Mutating a helical minibinder against the kinase Sps1

The target was Sps1, a putative bacterial serine/threonine-protein kinase, and the binder was a 65-residue miniprotein. Every structure and binding outcome here was computed, and none was checked by experiment.

Target sequence: MMNGRCAMVGESLGHYRILEKIGAGGMGVVYRARDERLERDVAIKVLPAGLLSDQDARKRFRKEALALAHLNHPNIATIHDFDTDGAVDFLVLEHVPGATLDRKIAGGPLTEIEAANLGLQLALGLAAAHEHGVVHRDLKPGNLRVTPDGRLRWQAEDSGLRPGHPAAGGCQHRHHGT

Starting design: MLEELFKKMSPENQIIFKAIKAIFVGMPIDAERLEEYLKKAAGLIKSDPKAYVKFFEEKLKELEQ

Backbone model:
Amino acid sequence: MMNGRCAMVGESLGHYRILEKIGAGGMGVVYRARDERLERDVAIKVLPAGLLSDQDARKRFRKEALALAHLNHPNIATIHDFDTDGAVDFLVLEHVPGATLDRKIAGGPLTEIEAANLGLQLALGLAAAHEHGVVHRDLKPGNLRVTPDGRLRWQAEDSGLRPGHPAAGGCQHRHHGT
Amino acid sequence: MLEELFKKMSPENQIIFKAIKAIFVGMPIDAERLEEYLKKAAGLIKSDPKAYVKFFEEKLKELEQ
Repeated sequence: MMNGRCAMVGESLGHYRILEKIGAGGMGVVYRARDERLERDVAIKVLPAGLLSDQDARKRFRKEALALAHLNHPNIATIHDFDTDGAVDFLVLEHVPGATLDRKIAGGPLTEIEAANLGLQLALGLAAAHEHGVVHRDLKPGNLRVTPDGRLRWQAEDSGLRPGHPAAGGCQHRHHGT
Repeated sequence: MLEELFKKMSPENQIIFKAIKAIFVGMPIDAERLEEYLKKAAGLIKSDPKAYVKFFEEKLKELEQ
């Protein structure tokens, strides 16, 4: 990973102290962090430098991110905030313990009962999102986490946020049933 | 055929389908049963997520016998 714009372990972004790197992808590096004001762990996704070119881009991105934060459901990991510290833009996300689904499957296939149970949980989250007019854009095994007690949570920011394209307009909203 | 069904899906539904397919990767069930699972799930995502919930609830009931 090219360095120089990511927060380092032991550093702080705002009132969040970075504890460890827990992932990386096309939209940035993800860390586990401590919210020192609320005294809880969160996940911090540090966005690539230059992704948001100006304050208007940040305002639009913040609006899109916080619209996803209105999803409150056991199977959807919450977006808590979007913030900036100096030149570093970052998302504050609910920390979901455990492993991503792709890591869980790498250890061997799921049993059919496990798969059906996780399928049910995914379906429940999708149903809740559809009731709130949220369209999913990036559901994949790397964006689905399974807690040690078997709860599936997907990371809502991957459903609606698009890197670098002003024309993306935020979440795709599709309404059903009205 | 499942590949043809996938290609006709919207981009949104393709993403959802890939997530569902990943859950079932490598399960010790035959290919025909897996394909039925995936086809039913894919069809229901497009129309009504609650029907999709019902599908998995019924499947769990079958498996818990």

The binder rested mainly on its second and fourth helices. From helix 2, I16, A19, A22, I23 and F24 met a largely nonpolar target surface including A115, L122, L126, L139 and P141. From helix 4, V53, F56 and L60 lay along the target helix bearing A116, L120 and A123. Binder R33 and K50 formed salt bridges with target E112 and E131, respectively. Each round mutated the current lead, the best design up to that point, and only improvements were carried forward.

Round 1. Predicted binding after A22->F was much weaker. In helix 2, A22 had rested against target P141, and the variant could not be placed reliably on the target. A phenyl ring probably needed more room than this close approach allowed.

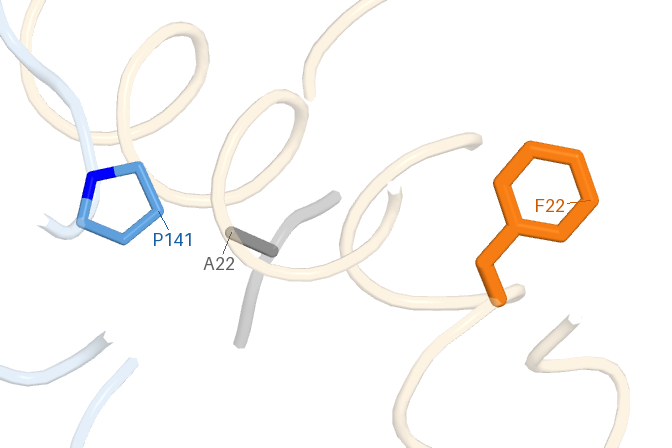
A22->F near target P141, overlaid on the earlier design's pose, with the old side chain gray, the new one orange and target residues blue. The close-ups each come from a single predicted structure, whose polar contacts are dashed; the description keeps to bonds found in a majority of the models.

Round 2. For E12->T/I23->V/F24->V, the takeaway was that modelled binding deteriorated. In helix 2, E12 had grazed target H130 and H136, I23 had packed against A115, L118 and L122, and F24 against A115. No dependable pose emerged. The shorter valines may have left this greasy patch underfilled, though no mutation was tested alone.

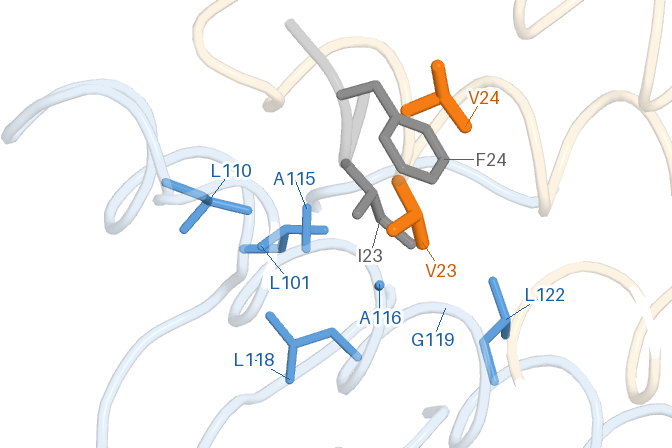
I23->V/F24->V with target A115, L118 and L122.

Round 3. The I16->M/Y37->L/L63->D variant was predicted to be far less able to bind. I16 had contacted target L126 and H136, Y37 in helix 3 had leaned on E112, and L63, at the end of helix 4, had covered E112 and I113. The variant's placement was uncertain. One plausible contributor was the aspartate, which would bring a negative charge beside E112.

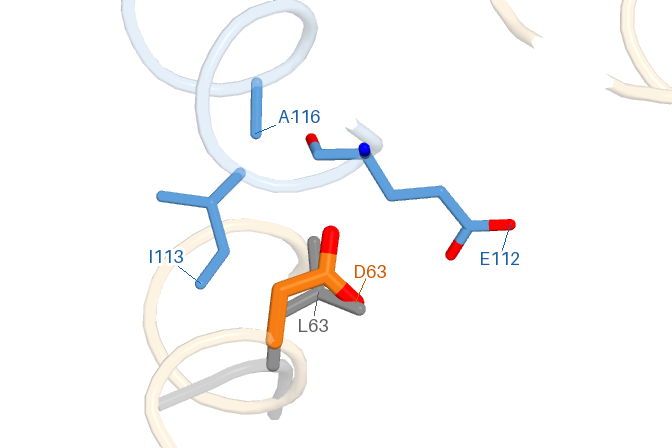
L63->D with target E112, I113 and A116.

Round 4. The computed consequence of A22->D/V25->F/F56->N was a large loss in complex formation. A22 had touched target P141, V25 had made no lasting contact, and F56 had lain across A116, G119 and L120. The model found no convincing arrangement. Small target residues such as alanine and glycine leave a shallow surface that suits a flat ring, and asparagine would probably cover it poorly. Aspartate may also have been too large or polar for position 22.

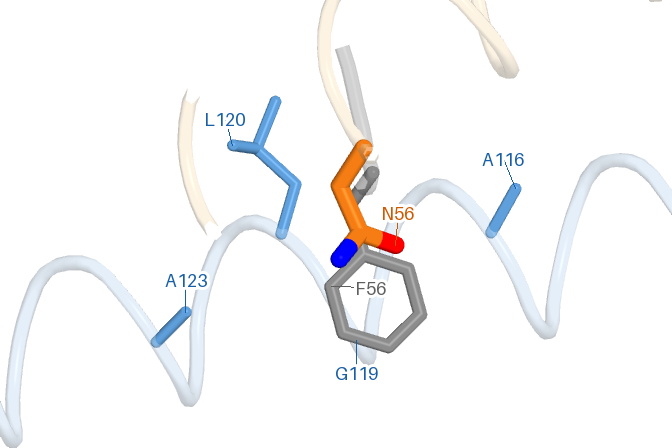
F56->N with target A116, G119, L120 and A123.

Round 5. Introduced into helix 2, A19->K severely compromised predicted affinity. A19 had packed against target L139, and with lysine there the binder had no well-defined position. A long, charged side chain was probably hard to accommodate among the surrounding leucines.

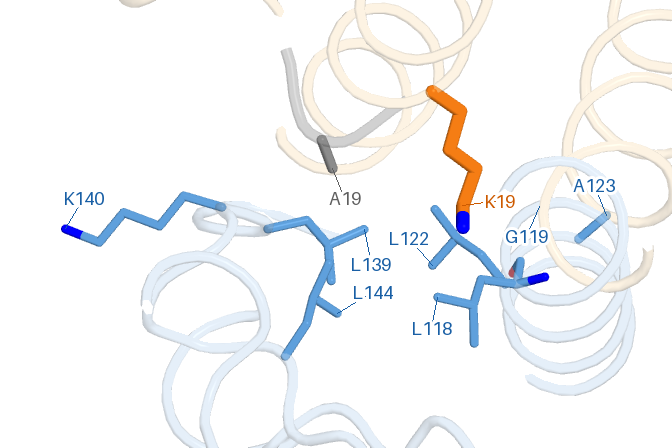
A19->K overlaid on the earlier design's pose, with target L122, L139, K140 and L144.

Round 6. In silico, the I20->Y variant's affinity improved greatly, and it became the current lead. I20, in helix 2, had only brushed target L122. Tyrosine packed against G119 and L122 and hydrogen-bonded to the backbone of A123. Its ring apparently filled the space above the glycine while bringing the hydroxyl within reach of the main chain. As a lone mutation, it could take the credit.

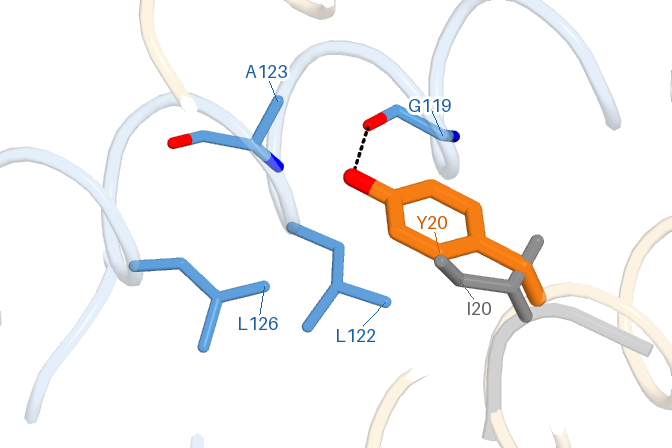
I20->Y with target G119, L122, A123 and L126.

Round 7. Predicted binding after Y20->W/V53->I was weaker than the current lead's. Tryptophan packed against target L122, A123 and L126 but gave up the G119 contact and the backbone hydrogen bond. I53 kept valine's partners, L120, A123 and L124, and binder I15 picked up target D138. The losses at position 20 suggested that a larger ring could not replace tyrosine's particular fit.

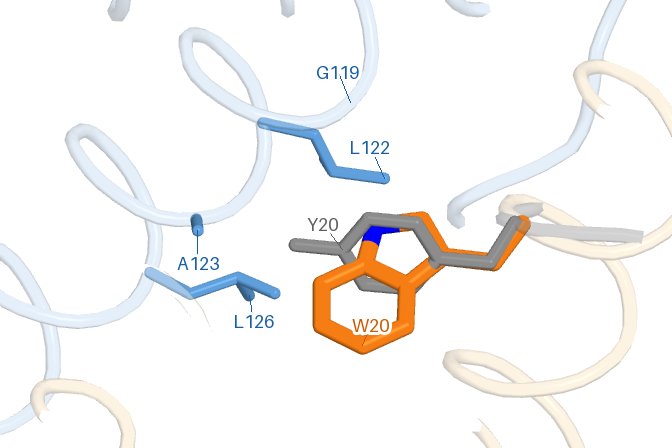
Y20->W with target G119, L122, A123 and L126.

Round 8. With I15->Q/A19->V, modelled binding improved, and both helix 2 mutations were kept. I15 had packed against target R137 and L139, whereas glutamine hydrogen-bonded to their backbone, a natural role for an amide facing a loop. A19 had by then only skimmed L122, L139 and L144, and valine packed against these and K140. Binder A22 lost target P141 and I23 lost L118, but the new contacts apparently outweighed this. Either mutation, or both, could have driven the gain.

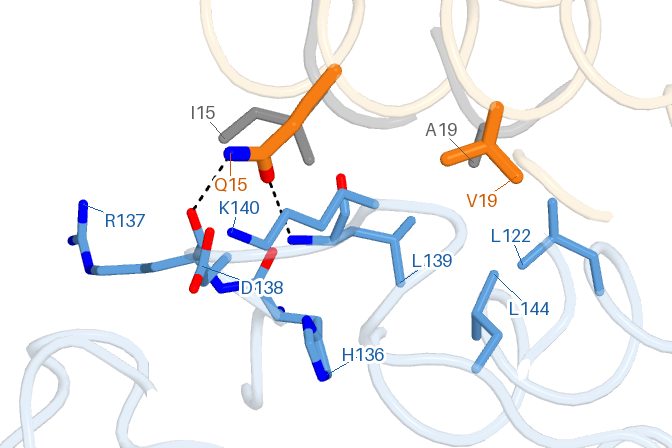
I15->Q/A19->V with target L122, R137, L139, K140 and L144.

Round 9. The V19->A/R33->F/L60->M variant was expected to be much less able to bind. No trustworthy pose was obtained. The mutations trimmed the valine from its hydrophobic niche, removed the charge that paired R33 with target E112, and replaced the leucine lying on A116, N117 and L120. Any of these could have contributed.

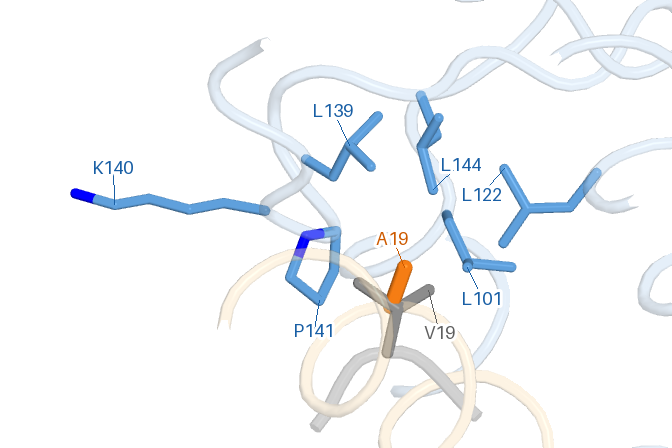
V19->A with target L122, L139, K140 and L144.

Round 10. For complex formation, Y20->I/I23->W/L63->M meant a large predicted loss. Y20 had been hydrogen-bonded to the backbone of target G119 and A123, I23 had sat against L101 and A115, and L63 against E112 and I113. The variant's position remained unresolved. Undoing the tyrosine probably cost much, and tryptophan may have crowded position 23.

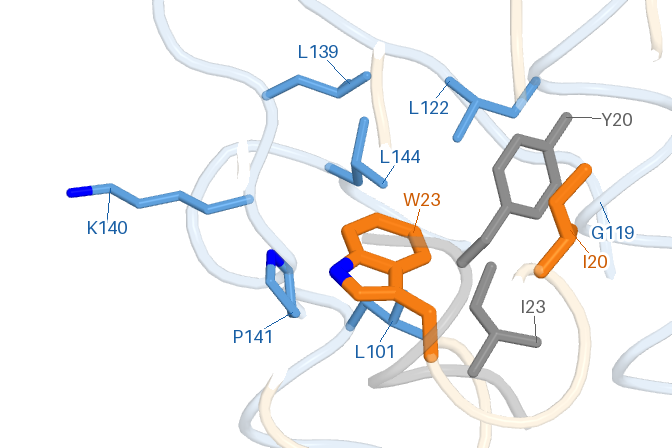
Y20->I/I23->W with target L101, G119 and L122.

Round 11. Introducing E12->N/Y20->R sharply reduced computed affinity. E12 had rested on target V135 and Y20 on G119 and L122, and the variant could not be positioned with confidence. Arginine can donate hydrogen bonds, but its flexible, charged side chain was probably a poor substitute for a ring on this nonpolar surface. The asparagine's share was unknown.

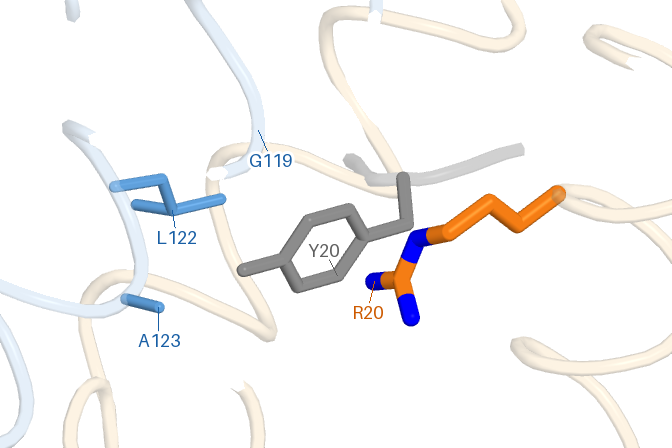
Y20->R overlaid on the earlier design's pose, with target G119, L122 and A123.

Round 12. In silico, I16->T/G26->A/L63->V improved on the current lead's affinity and took its place. T16 traded packing on target L126 for a hydrogen bond to H136. G26, at the end of helix 2, had hardly reached P109 and L110, while alanine packed against I105 and L110 and formed a backbone-to-backbone hydrogen bond with L110. V63 retained E112 and I113. Elsewhere, binder V19 gained P141 and P49 gained H130, while L60 lost L120. The added hydrogen bonds and methyl group plausibly helped, but their effects could not be separated.

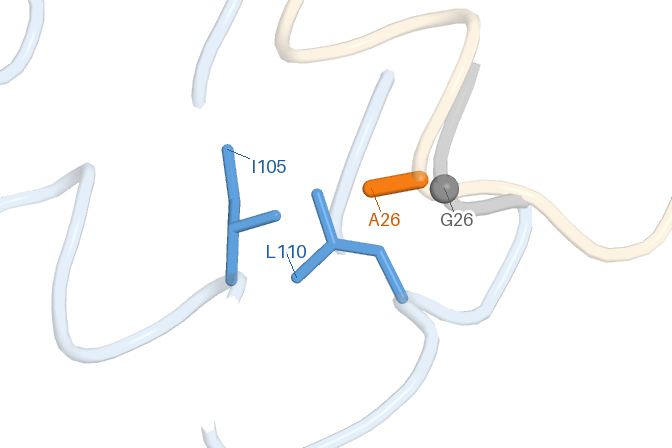
G26->A with target I105 and L110.

Round 13. Predicted binding after K50->A/F56->L/L60->I was about the same, so these helix 4 mutations were not kept. A50 lost the salt bridge to target E131, and L56 held G119 and L120 but not A116. I60 added I113 and L120 to its contacts with A116 and N117. Binder F24 gained A115, while Q15, V19 and P49 each lost some packing. Gains and losses may have cancelled, and the salt bridge appeared dispensable in this combination.

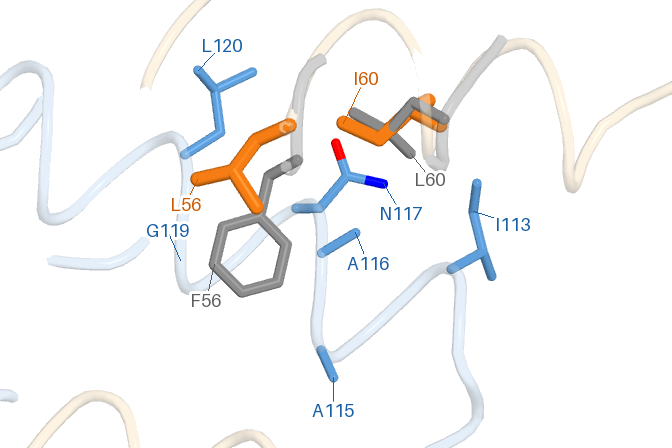
F56->L/L60->I with target I113, A116, N117, G119 and L120.

Round 14. The takeaway for P28->R/Y52->R/V53->M was a steep deterioration in modelled binding. The binder shifted on the target. Loop residue P28 had packed against target P109, but arginine only grazed it and I105. In helix 4, R52 lost tyrosine's faint touch on A123, and M53 lost valine's hold on L120, A123 and L124. Binder V19 and P49 also shed contacts. Unseating helix 4 probably mattered, though the mutation responsible was unclear.

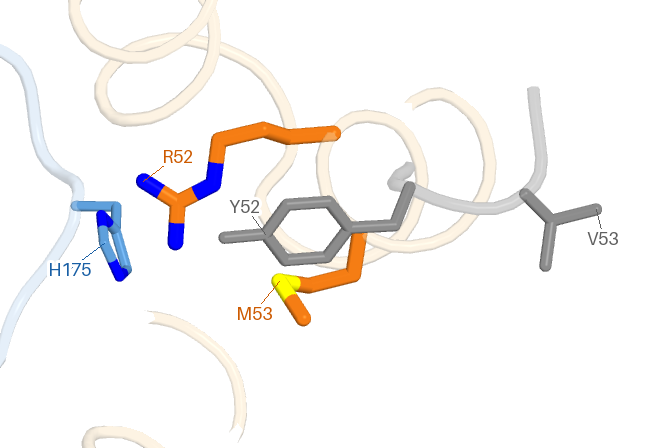
Y52->R/V53->M with target H175, the old binder overlaid on the new pose.

Round 15. The V19->Y/Y20->L/D48->E variant was predicted to be far less able to bind. Y19 still packed against target L122, L139 and P141, exchanging K140 for L144. L20 kept only L122 and lost the backbone hydrogen bonds, while loop position 48 made no stable contact either way. Binder Q15 lost its bond to R137, T16 its bond to H136, and I23 its contact with L101. Extra bulk at 19 and the missing ring at 20 may together have disturbed the seating of helix 2.

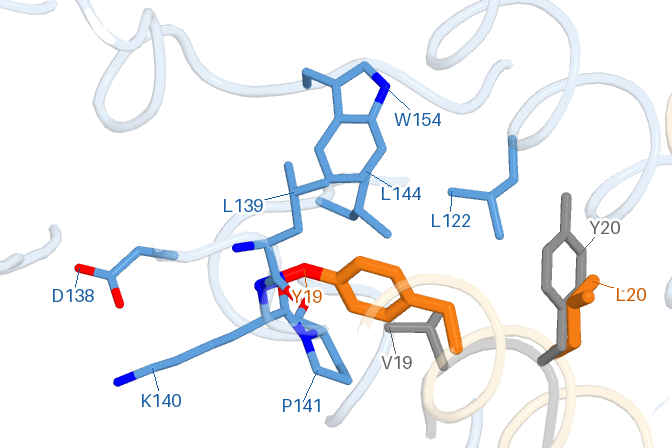
V19->Y/Y20->L with target L122, L139, K140, P141 and L144.

The best design was that of round 12, carrying I15->Q/I16->T/A19->V/I20->Y/G26->A/L63->V. Its interface was modelled with confidence, and its predicted binding far exceeded that of the starting design.

Final design: MLEELFKKMSPENQQTFKVYKAIFVAMPIDAERLEEYLKKAAGLIKSDPKAYVKFFEEKLKEVEQ

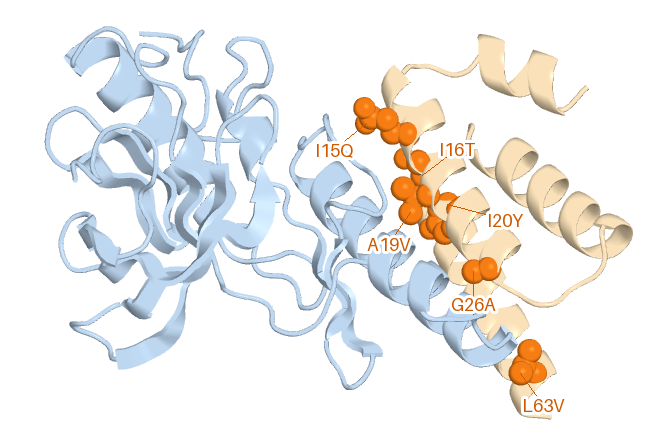
The whole final complex, with the target pale blue, the binder pale orange and side chains that differ from the start as orange spheres.

The predictions most clearly favored tyrosine at binder position 20, covering target G119 and L122 and hydrogen-bonding to the backbone there. With support only from combined mutations, they also favored valine at 19 against L122 and L139, polar Q15 and T16 facing the H136 to L139 loop, and alanine at 26 against I105 and L110. The best design retained I23 against L101 and A115, nonpolar side chains at 53, 56, 60 and 63 along the target helix, and R33 paired with E112.

The predictions argued against phenylalanine at 22 and lysine at 19. Less directly, they discouraged any of the tested replacements for Y20, large aromatics at 19 or 23, a polar residue at 56, and an acid near target E112. Overall, they favored closely fitted nonpolar side chains over the target helix, with hydrogen bonds where its backbone and neighboring loops were within reach.